Side-chain changes in a nanobody against a Bdellovibrionales acylphosphatase

Target acylphosphatase: MQCFKFVVSGRVQGVCFRASTVRFVTKTHLNIRGYVKNVSNGDVEVLAQGDSESLDVLHGWLKKGPPLAKVLSVKVVKIDSFCNYDDFKITY

Starting nanobody: QVQLQESGGGSVQPGGSLTLSCAASGYTFSDRAMGWFRQAPGKENEGVAAIFIEFDFTTYADSVKGRFTISRDNAKDTVYLRMNSLKPEDTAIYYCASGPGLILRSSRADYWGQGTQVTVSS

Here is the predicted structure of the unmutated complex.
Amino acid sequence: MQCFKFVVSGRVQGVCFRASTVRFVTKTHLNIRGYVKNVSNGDVEVLAQGDSESLDVLHGWLKKGPPLAKVLSVKVVKIDSFCNYDDFKITY
Amino acid sequence: QVQLQESGGGSVQPGGSLTLSCAASGYTFSDRAMGWFRQAPGKENEGVAAIFIEFDFTTYADSVKGRFTISRDNAKDTVYLRMNSLKPEDTAIYYCASGPGLILRSSRADYWGQGTQVTVSS
Repeated sequence: MQCFKFVVSGRVQGVCFRASTVRFVTKTHLNIRGYVKNVSNGDVEVLAQGDSESLDVLHGWLKKGPPLAKVLSVKVVKIDSFCNYDDFKITY
Repeated sequence: QVQLQESGGGSVQPGGSLTLSCAASGYTFSDRAMGWFRQAPGKENEGVAAIFIEFDFTTYADSVKGRFTISRDNAKDTVYLRMNSLKPEDTAIYYCASGPGLILRSSRADYWGQGTQVTVSS
């Protein structure tokens, strides 16, 4: 189990990005815990704890996003500190 | 109830191309992935490609990225695997599969076709 932070930049707020991310994780049955939230600079932040396969799949989807999104970049940061989440949900 | 039928297998020279088809019947697509697995002689079943329609999301095994393309014909409830630049190591029985999530691991698939043979050799 690893923990990563994904910072998604582009036209990614106001396009249902957060809701779509939760649905993707849920419907694909990824073993992912953490959160997705809007950041004040216009980015979307995803904190994800999971196995490497599930994290790779999530990363691939985040590069695309929902139909109305225009993803320009996805920054990936490994989190060395303790990640202990029970679910995957939108935070504010 | 759910039936998956593969077609399009055959023999081809290295570097050749084939397109496999998987026709689904008795199937509701909205919550499910469809995909392709393969089993070479003496080897374990390997996930090849999957498509999750709701999200227009496709994924591939590393061994086939850039060479294989999975797609779907919504009008015919059919999934395709276009295989280009085929290699001898692609020789296997190819199975269509369906499951309620990402199915690149065979334990997540709950419906399977009967398989179609692909042979890549001189």

The site is a largely helical face of the target, where F24, V57 and W61 offer nonpolar surface, bordered by charged R23, K27, E53 and K64 and by T28 and H29. The nanobody meets it through CDR2 and CDR3. Numbering is sequential along each chain, not by an antibody scheme. All structures and binding outcomes here are computed, not measured. Each variant is compared with the current lead, initially the starting design.

We begin in CDR1 with A33->K, where the alanine makes no lasting contact with the target. The predicted interface is about as good as the current lead's. The lysine hydrogen-bonds to the backbone of target T28, but the binder repositions and its D56 loses a salt bridge to target K64. Gains and losses may cancel, and alanine stays.

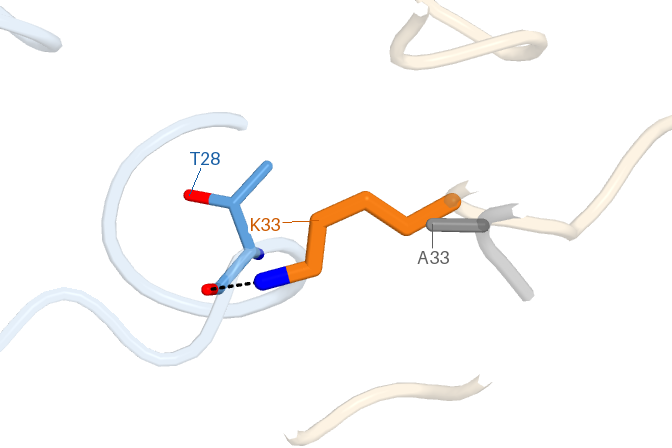
A33->K beside target T28, with the old side chain gray, the new one orange and target residues blue. In every panel, a dashed line is a polar contact in that particular model; the text follows the consensus of the predictions, so the two can differ.

In CDR3, G101->E replaces a glycine that only grazes target K27, T28 and H29. The binder is expected to grip about as tightly as before. The glutamate merely brushes T28 and H29, so its charge apparently finds no partner, and the change is set aside.

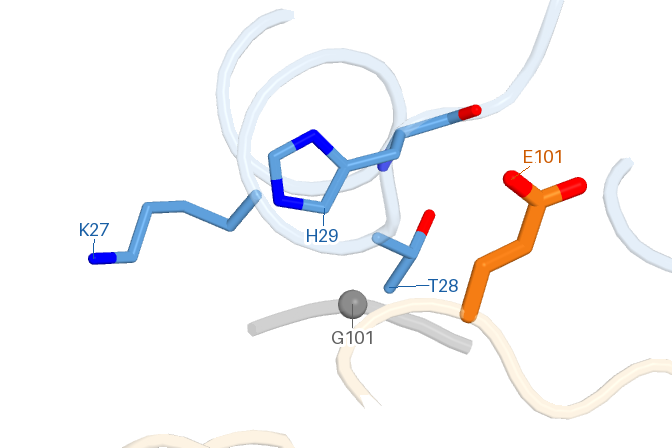
G101->E with target K27, T28 and H29.

D56->E lengthens a CDR2 acid that holds target K64 through both a salt bridge and a backbone hydrogen bond. The modelled binder attaches with equal firmness. The backbone bond survives and the salt bridge does not, suggesting that this charge pair contributes little. Aspartate is retained.

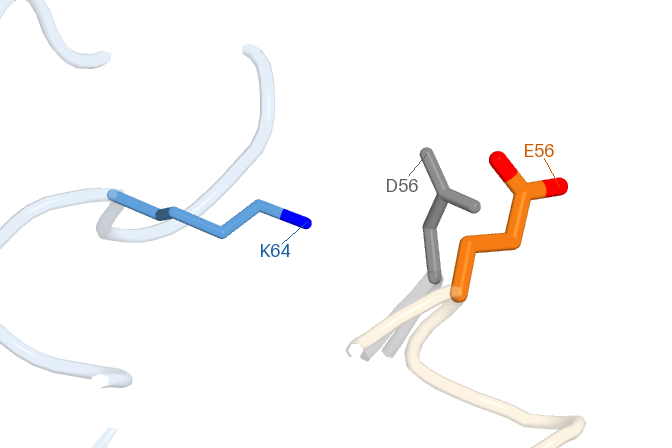
D56->E with target K64.

Nearby, E54->Y exchanges the glutamate that pairs with target R23 for an aromatic ring. Predicted binding weakens. The complex cannot be modelled with confidence, so there are no new contacts to trust. Losing the negative charge opposite the arginine is a plausible cause, and glutamate stays.

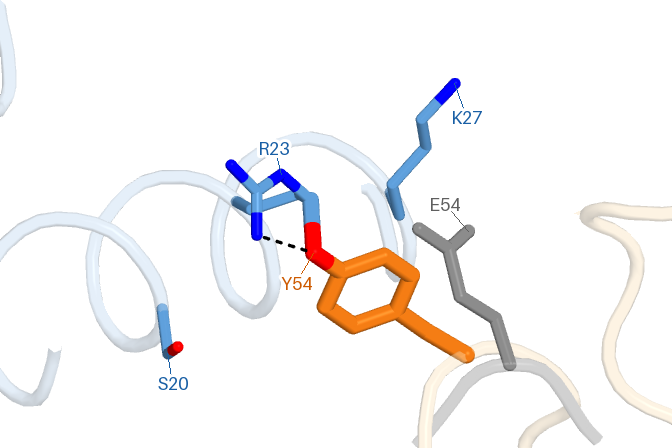
E54->Y with target S20, R23 and K27.

R105->Y removes a CDR3 arginine that forms a salt bridge with target E53. By prediction, the change does next to nothing. The tyrosine lies against E53, perhaps making up in packing what it loses in charge pairing. The starting design remains the current lead.

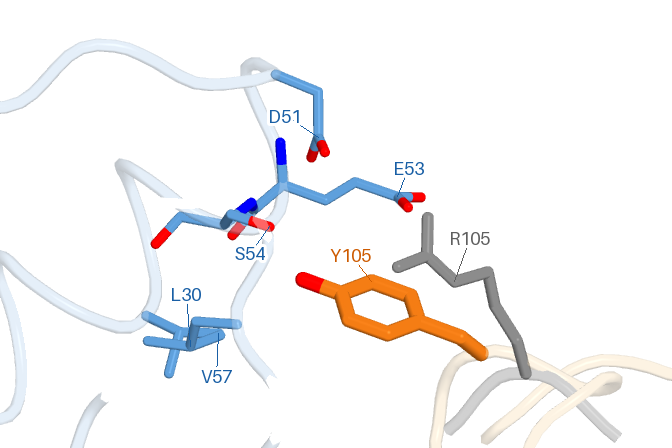
R105->Y with target L30, D51, E53, S54 and V57.

F52->Y adds a hydroxyl to a CDR2 ring that rests against target K27 and T28. The variant's predicted grip is tighter than before. The ring now contacts target F24, T28 and V57, while binder I103 meets target E53 and binder R105 gains a salt bridge to target D56. The binder's own D56 lets go of target K64. No hydrogen bond appears for the hydroxyl, so the benefit probably comes from how the ring and loops settle. This variant becomes the current lead.

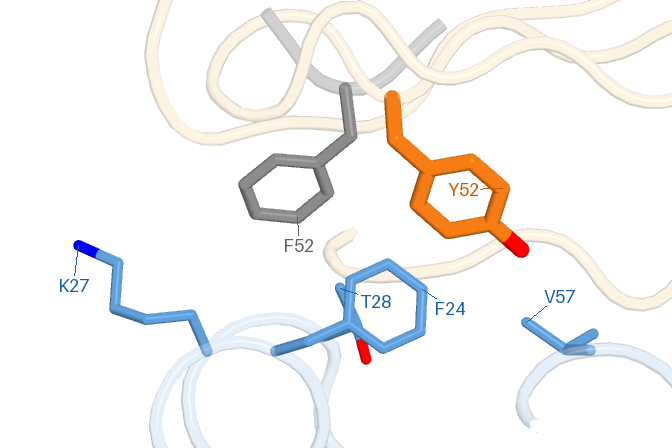
F52->Y with target F24, K27, T28 and V57.

On that background A33->K returns, again replacing an alanine with no stable target contact. The predicted interface is worse than the current lead's. Lysine makes the same hydrogen bond to the target T28 backbone, and the contacts do not explain the decline. That bond has brought no net benefit in either setting, so alanine is kept.

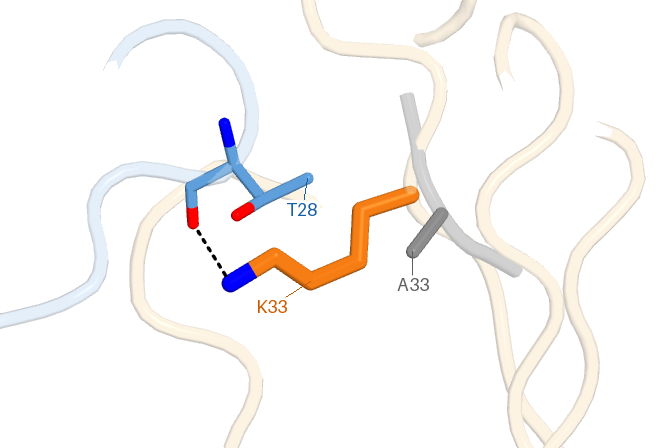
A33->K in the Y52 background, with target T28.

S30->D puts a charge on a CDR1 serine that has no persistent hold on the target. The binder is expected to grip more loosely. The aspartate makes no lasting contact either, leaving the cause unclear, and the change is dropped.

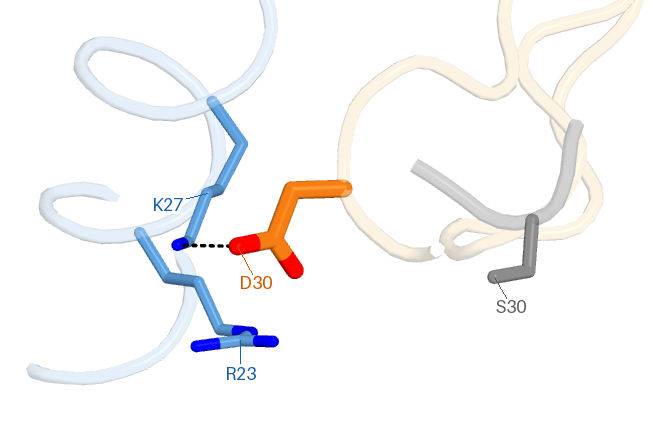
S30->D with target R23 and K27, the old binder superimposed on the new pose.

Y52->K swaps the ring lying against target F24, T28 and V57 for a long, flexible cation. The modelled binder attaches about as firmly as the current lead. Lysine runs along target K27 and T28 and hydrogen-bonds to the K27 backbone. The backbones of binder residues 55 and 56 bond to target K64, while binder R105 loses its salt bridge. A long aliphatic stem with a polar tip can apparently stand in for the ring, but with no gain, tyrosine stays.

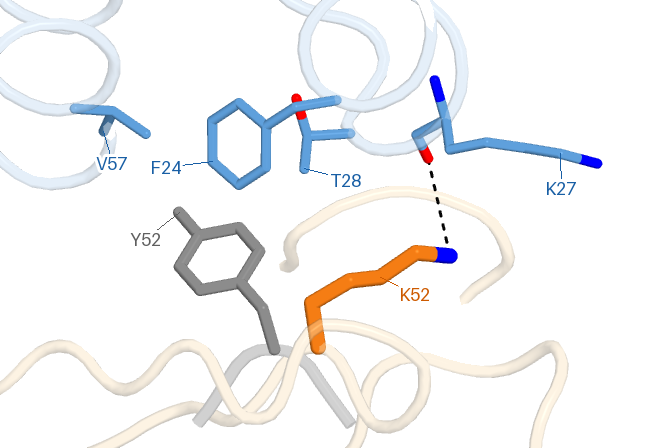
Y52->K with target F24, K27, T28 and V57.

F55->Y adds a hydroxyl to the CDR2 ring nestled among target R23, F24, K27 and T28. Binding weakens in the prediction. Of those partners, the tyrosine keeps only F24. The spot seems to fit phenylalanine closely, with little tolerance for a polar extension, and F55 is retained.

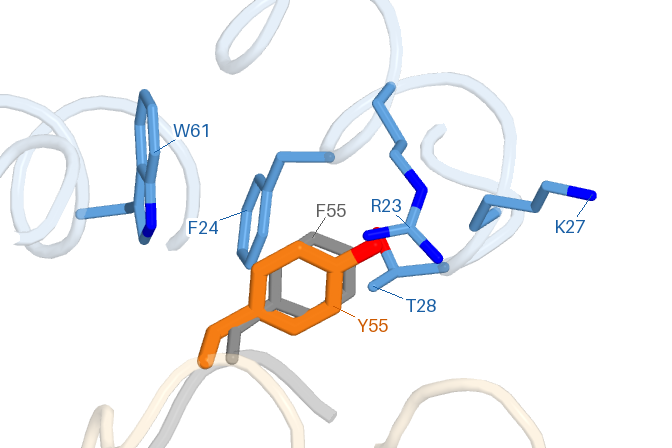
F55->Y with target R23, F24, K27, T28 and W61.

R105->Y comes up again, now replacing an arginine that leans on target E53 and pairs with target D56. The change is predicted to hurt. Tyrosine still lies against E53 and hydrogen-bonds to it and to target D51, but the salt bridge is gone and binder I103 leaves E53. In this background the arginine seems better placed to use the acidic patch, which could explain why a once neutral swap now costs something. Arginine stays.

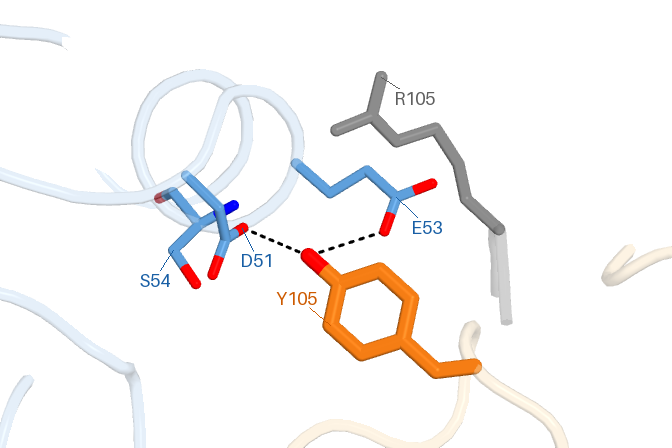
R105->Y with target D51, E53 and S54, the old binder overlaid on the new pose.

A109->P alters a CDR3 alanine that does not consistently touch the target. The variant's computed grip is looser than before. Proline does not engage the target either, yet the binder moves, losing the I103 contact with target E53 and the R105 salt bridge to target D56, though CDR2 gains backbone bonds to target K64. Proline's restricted backbone may reshape CDR3, and the change is discarded.

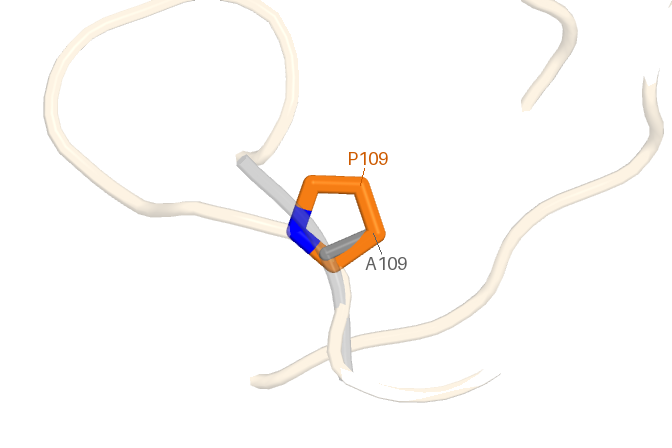
A109->P, with the old binder overlaid on the new pose and no target residue near enough to draw.

Y52->N puts a short amide in place of the ring that meets target F24, T28 and V57. The predicted interface is far worse than the current lead's. Asparagine hardly reaches T28, and binder R105 loses its salt bridge. New CDR2 backbone bonds to target K64 do not compensate. Unlike lysine, asparagine probably lacks the length and nonpolar surface to fill this space, so Y52 remains.

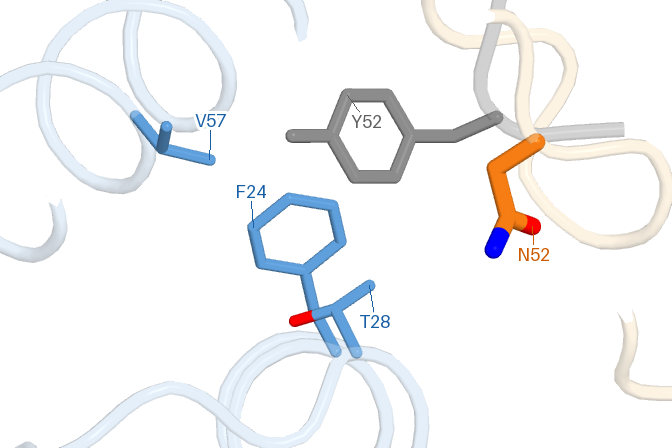
Y52->N with target F24, T28 and V57.

F55->V shrinks the side chain that contacts target R23, F24, K27 and T28. The binder is expected to hold on more loosely. Valine keeps F24 and K27 but loses the other two, although binder E54 now touches K27. Taken with the tyrosine result, this suggests that hydrophobicity alone is insufficient and that phenylalanine's size and shape matter. It is kept.

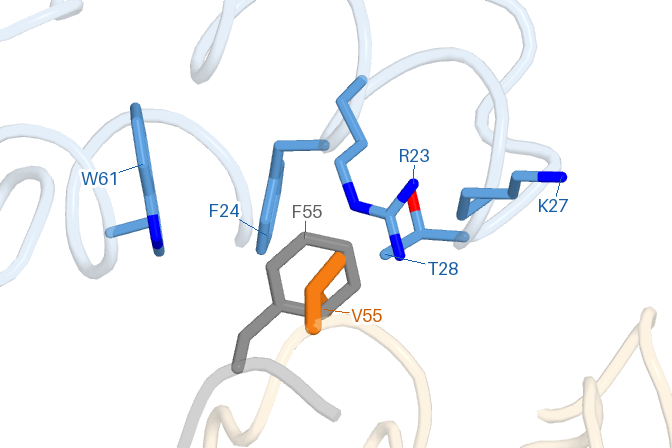
F55->V with target R23, F24, K27, T28 and W61.

E54->D shortens the acid paired with target R23 by one methylene. The modelled binder attaches less firmly. Aspartate has the same charge but makes no sustained contact, so the salt bridge apparently needs glutamate's reach. The current lead is unchanged.

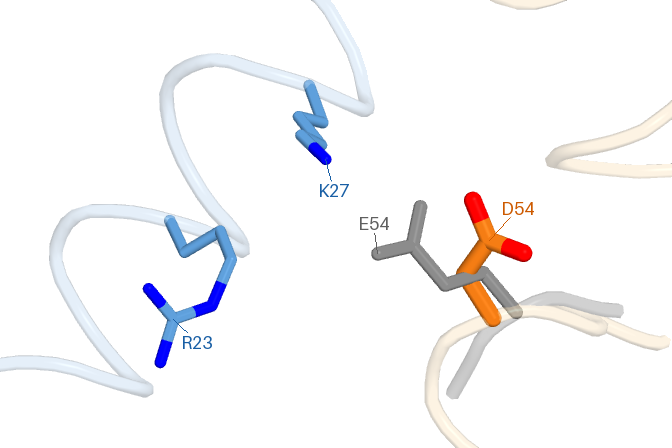
E54->D with target R23 and K27.

In CDR3, I103->F replaces an isoleucine that sits against target E53. Predicted binding improves by a large margin. The ring keeps E53 and extends to target L30. Binder S106 now hydrogen-bonds to E53 through both backbone and side chain, and the backbone of binder D56 regains target K64. The larger ring probably covers nonpolar surface that isoleucine could not reach and seats the loop around E53. This variant becomes the current lead.

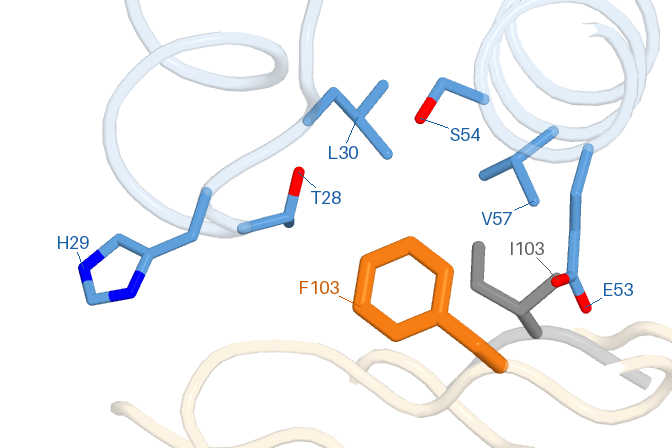
I103->F with target T28, H29, L30, E53, S54 and V57.

Y52->V trims the tyrosine, which in this lead contacts target F24 and T28. The change seems to hurt predicted binding. Valine touches only T28. Binder F55 picks up target W61, but the hydrogen bonds from binder D56 to target K64 and from binder R105 to the target S52 backbone disappear. As with asparagine, a short side chain appears to leave the space underfilled, and tyrosine stays.

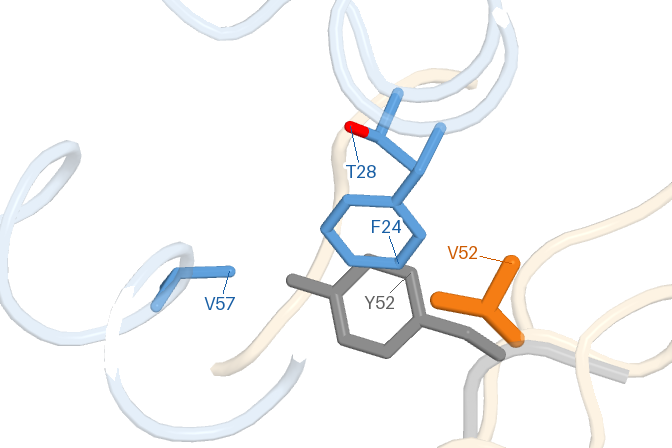
Y52->V with target F24, T28 and V57.

The best design overall carries F52->Y/I103->F. It is predicted to bind far better than the start, and its interface is modelled with confidence.

Final nanobody: QVQLQESGGGSVQPGGSLTLSCAASGYTFSDRAMGWFRQAPGKENEGVAAIYIEFDFTTYADSVKGRFTISRDNAKDTVYLRMNSLKPEDTAIYYCASGPGLFLRSSRADYWGQGTQVTVSS

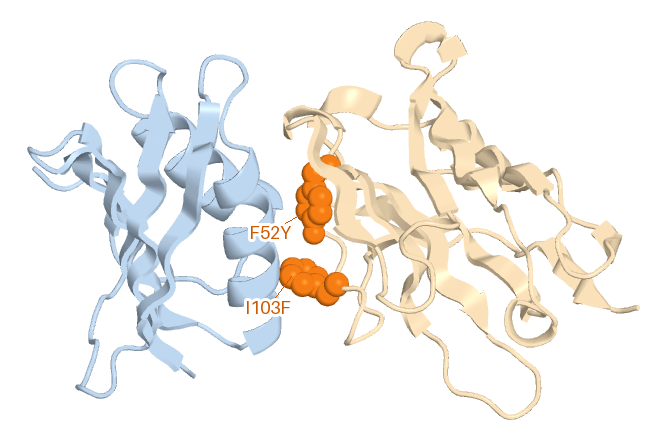
The final complex, with the target pale blue, the binder pale orange and the changed side chains at 52 and 103 as orange spheres.

For this target, the predictions favor an aromatic CDR2 cluster around target F24. Binder position 52 needs a large or long side chain: tyrosine does better than phenylalanine, lysine roughly matches tyrosine, and short residues fall behind. Position 55 prefers phenylalanine to tyrosine or valine, and 54 wants glutamate, long enough to reach target R23. Binder F57, never varied, covers target F24, G60, W61 and K64, while position 56 contributes through its backbone and accepted either acid when tested.

In CDR3, the predictions favor phenylalanine at 103, spanning target L30 and E53, and arginine at 105, paired with target D56. The backbones of binder residues 104 to 106 and the S106 side chain hydrogen-bond to target E53, and binder P100 rests against target H29. They argue against shrinking 52, 54 or 55 and against proline at 109, and they show no reward for the charges tried at the fringe, at binder positions 30, 33 and 101.